# Fitting a nanobody to an SRPBCC family protein

How do you cover a patch of protein that is part oil and part charge? The site considered here, on an SRPBCC family protein from Bacteroidota, places a leucine and two phenylalanines among an arginine and several polar residues. A binder has to shield the greasy side chains from water without stranding the polar ones.

Target sequence: MEKFTSKITRAKCPAQLIYNRFESLEGLSSILHHEKIDHVEASRDECQIAVKGIGPIGVKVDAREPFKTLKYTSTNGKPIAFTVWLQLVEVSSQDTRIRLTLHADIPLVLRFMLKKKLQSGLDQAADQIASAFSF

Starting nanobody (VHH), 113 residues: QVQLVESGGGLVQPGRSLRLSCAASGYTIKGSIMAWYRQAPGKQRELVASIFSDGFANYADSVKGRFTISRDNGKNTVYLQMNSLKPEDTAVYYCNVVAKNYWGQGTQVTVSS

Backbone model:
Amino acid sequence: MEKFTSKITRAKCPAQLIYNRFESLEGLSSILHHEKIDHVEASRDECQIAVKGIGPIGVKVDAREPFKTLKYTSTNGKPIAFTVWLQLVEVSSQDTRIRLTLHADIPLVLRFMLKKKLQSGLDQAADQIASAFSF
Amino acid sequence: QVQLVESGGGLVQPGRSLRLSCAASGYTIKGSIMAWYRQAPGKQRELVASIFSDGFANYADSVKGRFTISRDNGKNTVYLQMNSLKPEDTAVYYCNVVAKNYWGQGTQVTVSS
Repeated sequence: MEKFTSKITRAKCPAQLIYNRFESLEGLSSILHHEKIDHVEASRDECQIAVKGIGPIGVKVDAREPFKTLKYTSTNGKPIAFTVWLQLVEVSSQDTRIRLTLHADIPLVLRFMLKKKLQSGLDQAADQIASAFSF
Repeated sequence: QVQLVESGGGLVQPGRSLRLSCAASGYTIKGSIMAWYRQAPGKQRELVASIFSDGFANYADSVKGRFTISRDNGKNTVYLQMNSLKPEDTAVYYCNVVAKNYWGQGTQVTVSS
């Protein structure tokens, strides 16, 4: 089990706004814009993300701690089993700190290829979340 | 200079409707997250509704199904449609540009027999 923690980023808004945006997986296609993502099929609690070259990745919301933490886990374990936490700490109504934590079962043959990419991707995701609430 | 000007408040009977408007000047709201807050006497200001740049909206549990937030970026204006008003909705309502912490002066809504 490989473990990754993003850098801490900051949004100038209450944690409630961030939590409310992400606590339902519905409408992820309007949020997830990436050249390798073909489409997203989502309900409140589950989604399937079609990724080029990899296939469908299933994700569900496993736990909700209002305004503090959202836990997402893989539903089908392919290509790898993973869990992601979106962690929020509200310092003030204009200062919410954001951290992402990823646990992933990376096969040994892929480990050195994926570790840097997953760490960088996790840091970029934390930046993107913070920037989405900076308007 | 940035200004947010709320309007449309007033005194209404329970069960009636009001539509609040928030006209922005000196700031273009397109791309911003906009919110309505309210503050009743002796209470803390609370988030009522928010709307993202893509139209995604969220509501406090106390107003879900009765209130609707919307935006018209061409008129640089945000709206709050308030249906089925209750006495507990009595408050000063404020418009807010979330990330910039810009606030209007508020508009009074009073729901009373």

Numbering runs sequentially along each chain and follows no antibody scheme. Every structure and binding effect below is a computed estimate, and none has been measured. Each mutant is made from, and compared with, the best design so far, called the parent sequence. All edits are to the binder.

## CDR3 and the target's tail

The binder's A99, in CDR3, rests against the target's last two residues, S134 and F135. Can A99V be regarded as beneficial for engaging the target?

Result: No, it is predicted to be detrimental. The mutant has no reliable docked position, so its contacts are unknown. Valine adds two methyl groups close to the backbone, which may be more than this spot can hold.

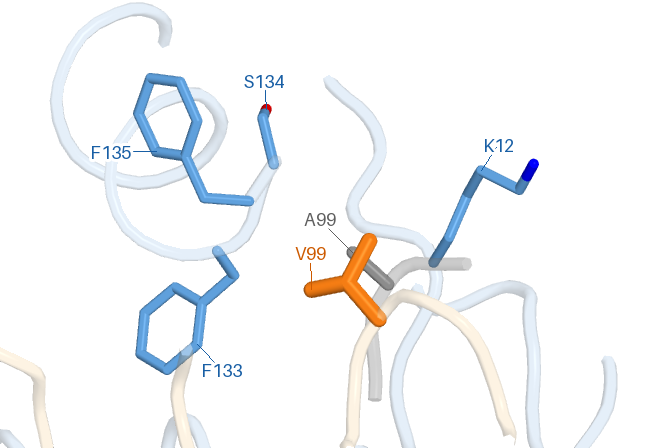
A99V near target K12, F133, S134 and F135, with the old side chain in gray, the new one in orange and target residues in blue. Each close-up shows one of several predicted models, with close polar atoms joined by dashes; the discussion ignores those that don't recur across predictions.

A99G removes the methyl group that meets the target's S134 and F135. Does it reduce the binder's affinity?

Result: Yes, predicted affinity falls, and the placement is again uncertain. Glycine gives up a contact and probably loosens the loop. With both a larger and a smaller residue losing, alanine seems to match the available space, and it stays.

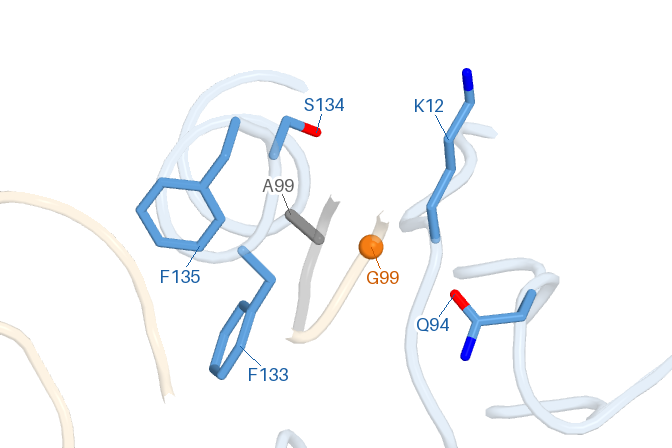
A99G with target K12, Q94, F133, S134 and F135.

## The loops facing R21 and F133

In CDR2, the binder's F52 lies against both R21 and F133 of the target. Suppose you keep only mutants expected to improve binding. Does F52I qualify?

Result: It doesn't; predicted binding goes down, and no trustworthy complex emerges. Isoleucine is hydrophobic too, but it lacks the flat aromatic face that can lie along an arginine or meet another ring. Shape probably matters here as well as greasiness.

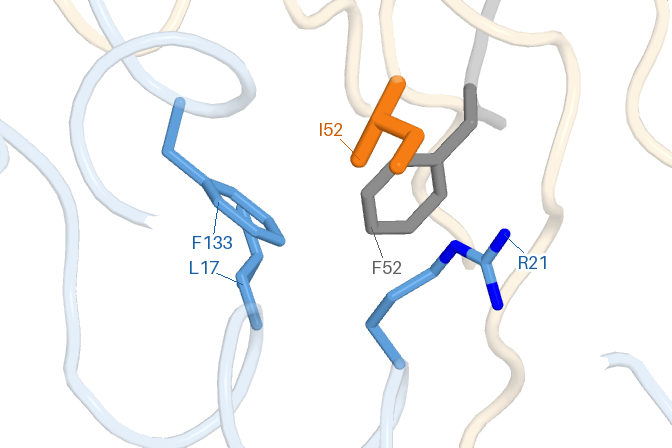
F52I beside target L17, R21 and F133.

In CDR1, the binder's G31 grazes target F135, while I33 sits against target F133. What's the verdict on G31N+I33D?

Result: Unfavorable, with weaker predicted binding and no settled binding mode. Burying a charged aspartate against a phenylalanine is likely to be costly, but the edits arrive together, so neither can be blamed alone.

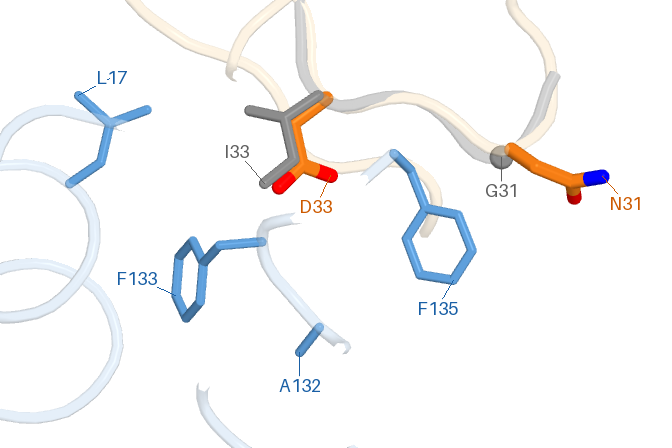
G31N+I33D laid onto the parent's pose, with target L17, A132, F133 and F135.

The binder's D54, in CDR2, forms a salt bridge with target R21. Can D54E be counted as beneficial?

Result: No, it is computed to be detrimental, and the docking becomes doubtful. Glutamate keeps the negative charge but carries it one methylene farther out on a more flexible arm. The salt bridge plausibly depends on aspartate's shorter reach.

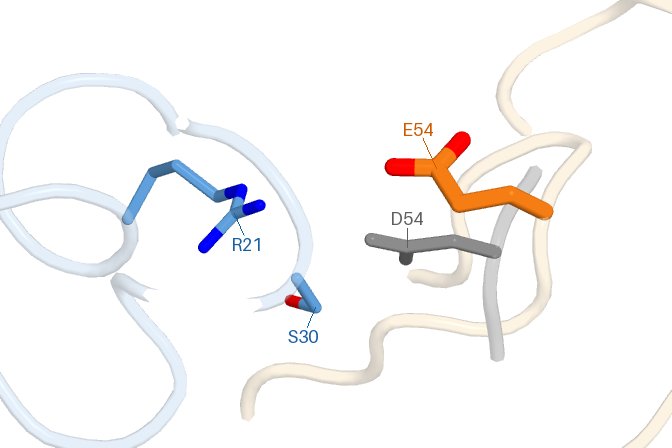
D54E with target R21 and S30.

I33F puts an aromatic ring where the binder's isoleucine meets target F133. Does it reduce affinity?

Result: Yes, modelled affinity drops, with no dependable arrangement of the two proteins. Aromatic rings often pair well, but only when there is room, and this position may be too confined for one.

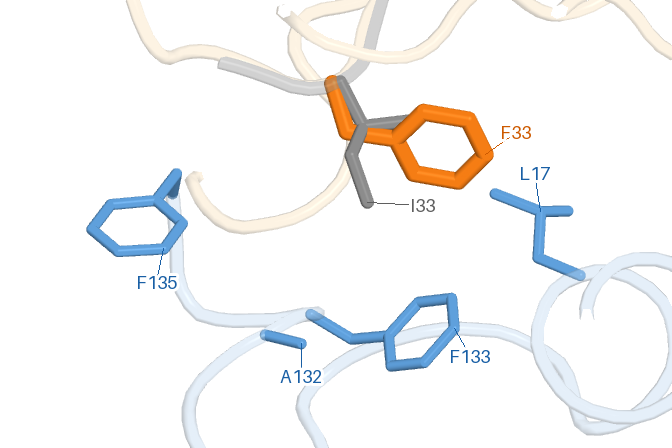
I33F laid onto the parent's pose, with target L17, A132, F133 and F135.

## Across the face of the binder

In CDR3, the binder's V98 nestles against target C13 and L17, whereas K100 makes no lasting contact. If only predicted gains are worth keeping, does V98G+K100N qualify?

Result: It doesn't; binding is expected to go down, and the mutant cannot be placed with confidence. Losing valine's hydrophobic contacts is the more obvious suspect, although the lysine edit could also contribute.

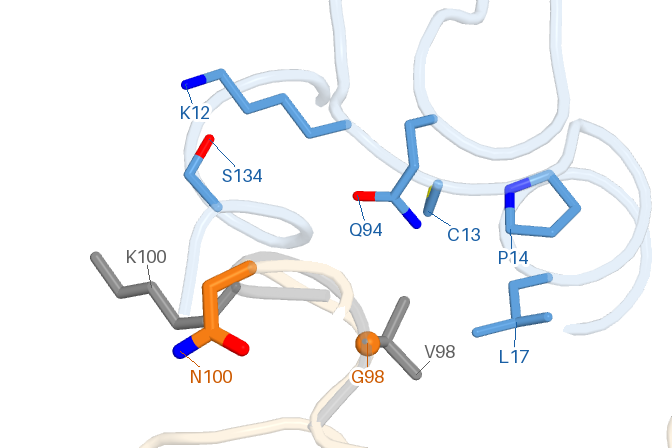
V98G+K100N laid onto the parent's pose, with target K12, C13, P14, L17, Q94 and S134.

The binder's I33 contacts target F133, and its F56, in CDR2, leans on target R21. What's the verdict on I33V+F56Y?

Result: Favorable: predicted binding improves, and this mutant becomes the parent sequence. V33 only brushes the target's A132, F133 and F135, while Y56 keeps the contact with R21 and also reaches target G27. The shorter valine may ease crowding, and tyrosine may cover more surface, but this comparison cannot separate the two.

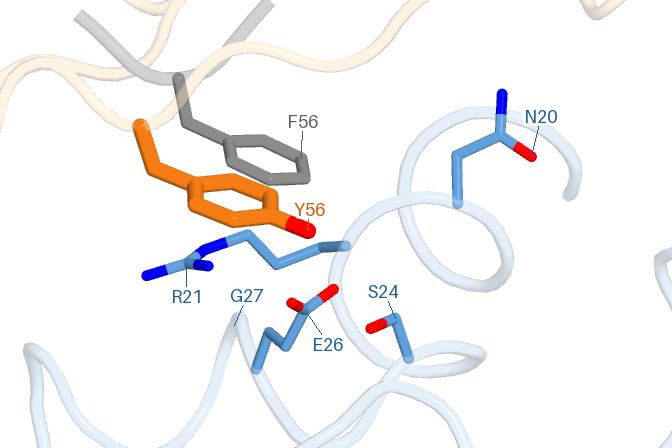
The F56Y edit with target N20, R21, S24, E26 and G27.

V33I restores the binder's original isoleucine in place of the valine that skims target A132, F133 and F135, leaving Y56 as it is. Can it be regarded as beneficial?

Result: No, the prediction is that it is detrimental, and the complex is no longer well defined. This isolates position 33: with Y56 present, valine beats isoleucine. Since phenylalanine also lost, a tight space that suits a small hydrophobic residue is a reasonable inference. V33 stays, and the separate worth of Y56 remains unknown.

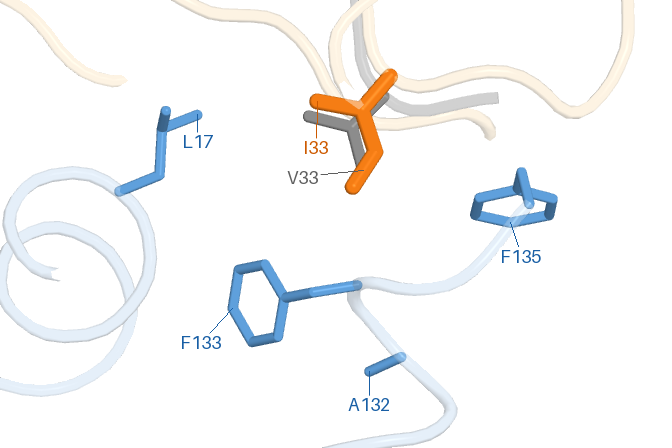
V33I near target L17, A132, F133 and F135.

The binder's N101, in CDR3, lies against Q94 in a target loop. Does N101R reduce affinity?

Result: Yes, predicted affinity falls sharply, and no convincing docked structure remains. Arginine replaces a compact, neutral amide with a long, charged side chain that may not fit beside this loop. The contacts alone do not explain so large a loss.

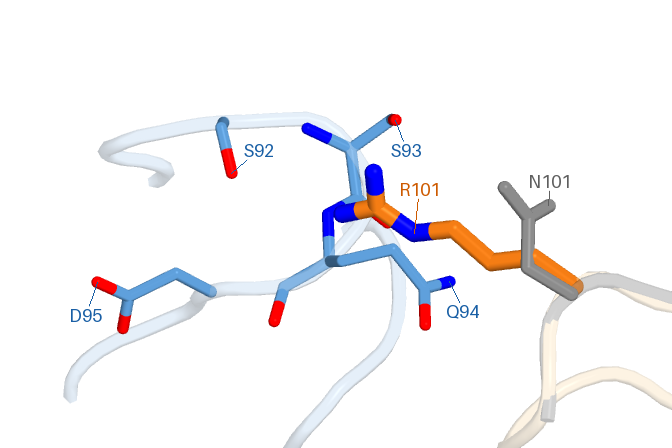
N101R laid onto the parent's pose, with target S92, S93, Q94 and D95.

## Around L17 and F135

The binder's S50, in CDR2, makes only glancing contact with target L17. With room in the budget for predicted improvements alone, does S50Y qualify?

Result: It doesn't; computed binding goes down, and the binder's position is unresolved. A light contact need not mean an empty pocket, and tyrosine's bulk may hold the two surfaces apart.

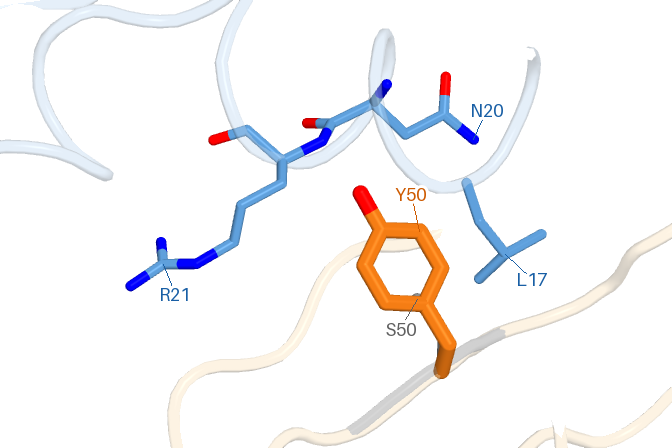
S50Y laid onto the parent's pose, with target L17, N20 and R21.

The binder's G31 has no side chain and scarcely reaches target F135. What's the verdict on G31L?

Result: Favorable: predicted binding improves greatly, and the edit joins the parent sequence. L31 now presses against F135, and the binder's V33 gains a firm contact with target F133. Leucine probably shields the terminal ring from water and helps seat CDR1 against both phenylalanines.

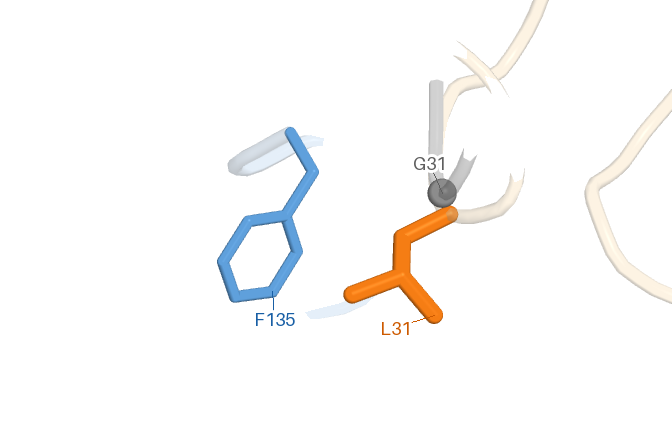
G31L beside target F135.

S50N swaps the binder's serine, at the fringe of target L17, for a somewhat larger polar residue. Can it be considered beneficial?

Result: No, it is predicted to be strongly detrimental, leaving no credible binding mode. Even a modest increase in size may be too much here, and an amide buried next to leucine could lack hydrogen-bond partners.

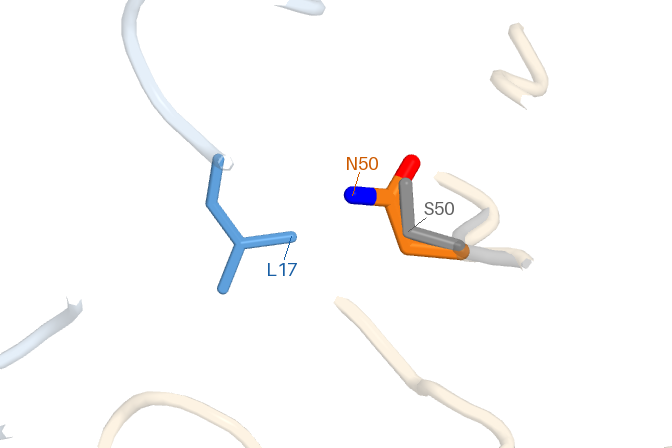
S50N laid onto the parent's pose, with target L17.

The binder's S32, in CDR1, lightly touches target F135, and F52 still contacts target R21 and F133. Does S32D+F52I reduce affinity?

Result: Yes, expected affinity drops steeply, and the fit cannot be pinned down. F52I already lost on its own in the starting design, so the missing ring is a likely contributor. A negative charge near F135 may add to the cost, but S32D is not tested alone.

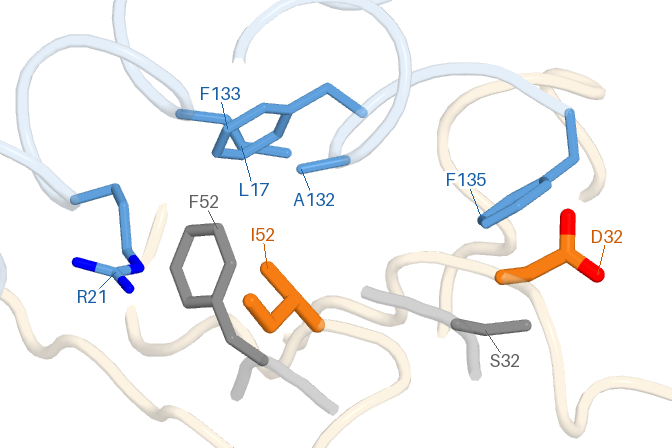
S32D+F52I with target L17, R21, A132, F133 and F135.

S50R brings a long, positive side chain to the binder's slight contact with target L17. If you accept only a predicted gain, does it qualify?

Result: It doesn't; modelled binding goes far down, with no reliable placement. The charge could be unwelcome near target L17 and R21. Still, aromatic, amide and charged replacements all lose at this position, and all are larger than serine, so limited space is the simplest shared explanation.

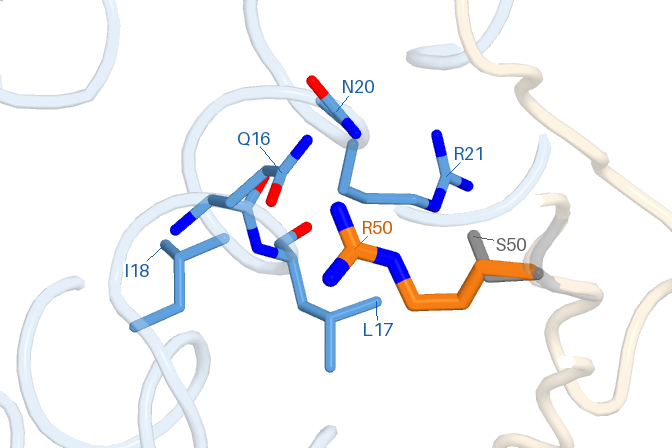
S50R laid onto the parent's pose, with target Q16, L17, I18, N20 and R21.

F52Y adds a hydroxyl to the binder's ring that meets target R21 and F133. What's the verdict?

Result: Favorable: predicted binding improves by a wide margin, and the edit is kept. Y52 retains both contacts, settles against target L17 and forms a hydrogen bond to that residue's backbone. Tyrosine appears to preserve the aromatic face that isoleucine lacked while adding a polar anchor at its tip.

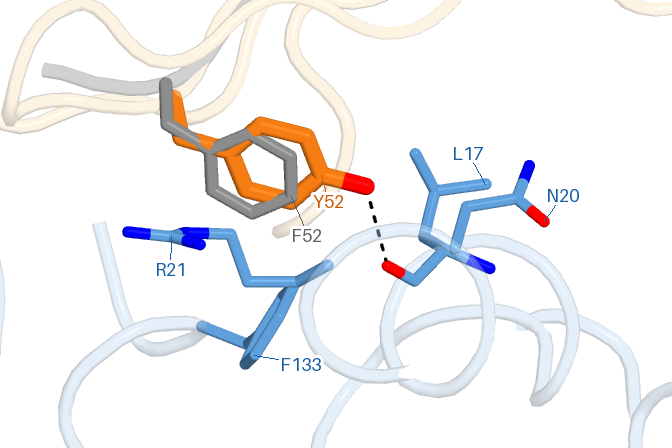
F52Y with target L17, N20, R21 and F133.

## The assembled interface

The best design overall is G31L+I33V+F52Y+F56Y. It is predicted to bind far better than the starting nanobody, and its interface is modelled with confidence.

Final sequence: QVQLVESGGGLVQPGRSLRLSCAASGYTIKLSVMAWYRQAPGKQRELVASIYSDGYANYADSVKGRFTISRDNGKNTVYLQMNSLKPEDTAVYYCNVVAKNYWGQGTQVTVSS

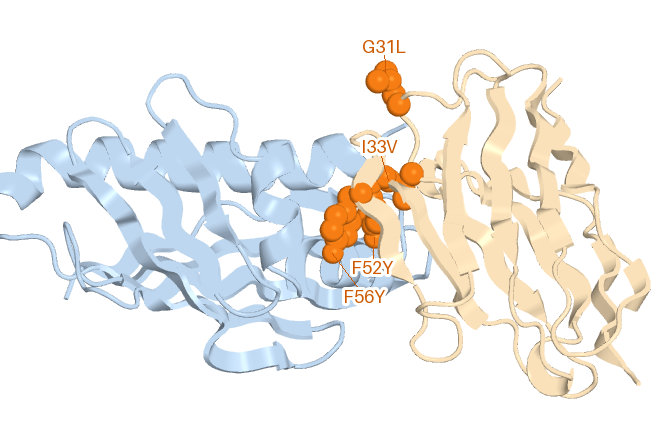
The whole final complex, with the target in pale blue, the binder in pale orange and side chains that differ from the start as orange spheres.

So what does this target want from a binder? At the target's F133 and F135, the predictions favor hydrophobic side chains of carefully matched size: leucine at binder position 31, valine at 33 and alanine at 99. The binder's V98 covers target C13 and L17, and its backbone forms a hydrogen bond with target Q94, against which the compact N101 also rests.

Around the target's L17 and R21, they favor aromatic rings supported by well-placed polar groups. The binder's Y52 spans L17, R21 and F133 and hydrogen-bonds to the L17 backbone, while Y56 covers R21 and G27. Its D54 pairs with R21 and hydrogen-bonds to target S30. Two binder residues never edited here complete the surface: N58 hydrogen-bonds to target N20, and the framework's L47 meets target Q16.

The predictions argue against enlarging the binder's S50, going beyond valine's size at 33, replacing A99 with valine or glycine, removing the ring at 52, lengthening the acid at 54 and placing arginine at 101. Aspartate at 32 or 33 and glycine at 98 also look risky, though each appears only alongside another edit. On the whole, they favor adding bulk where there is open space, as at 31, and keeping side chains small where the fit seems already close.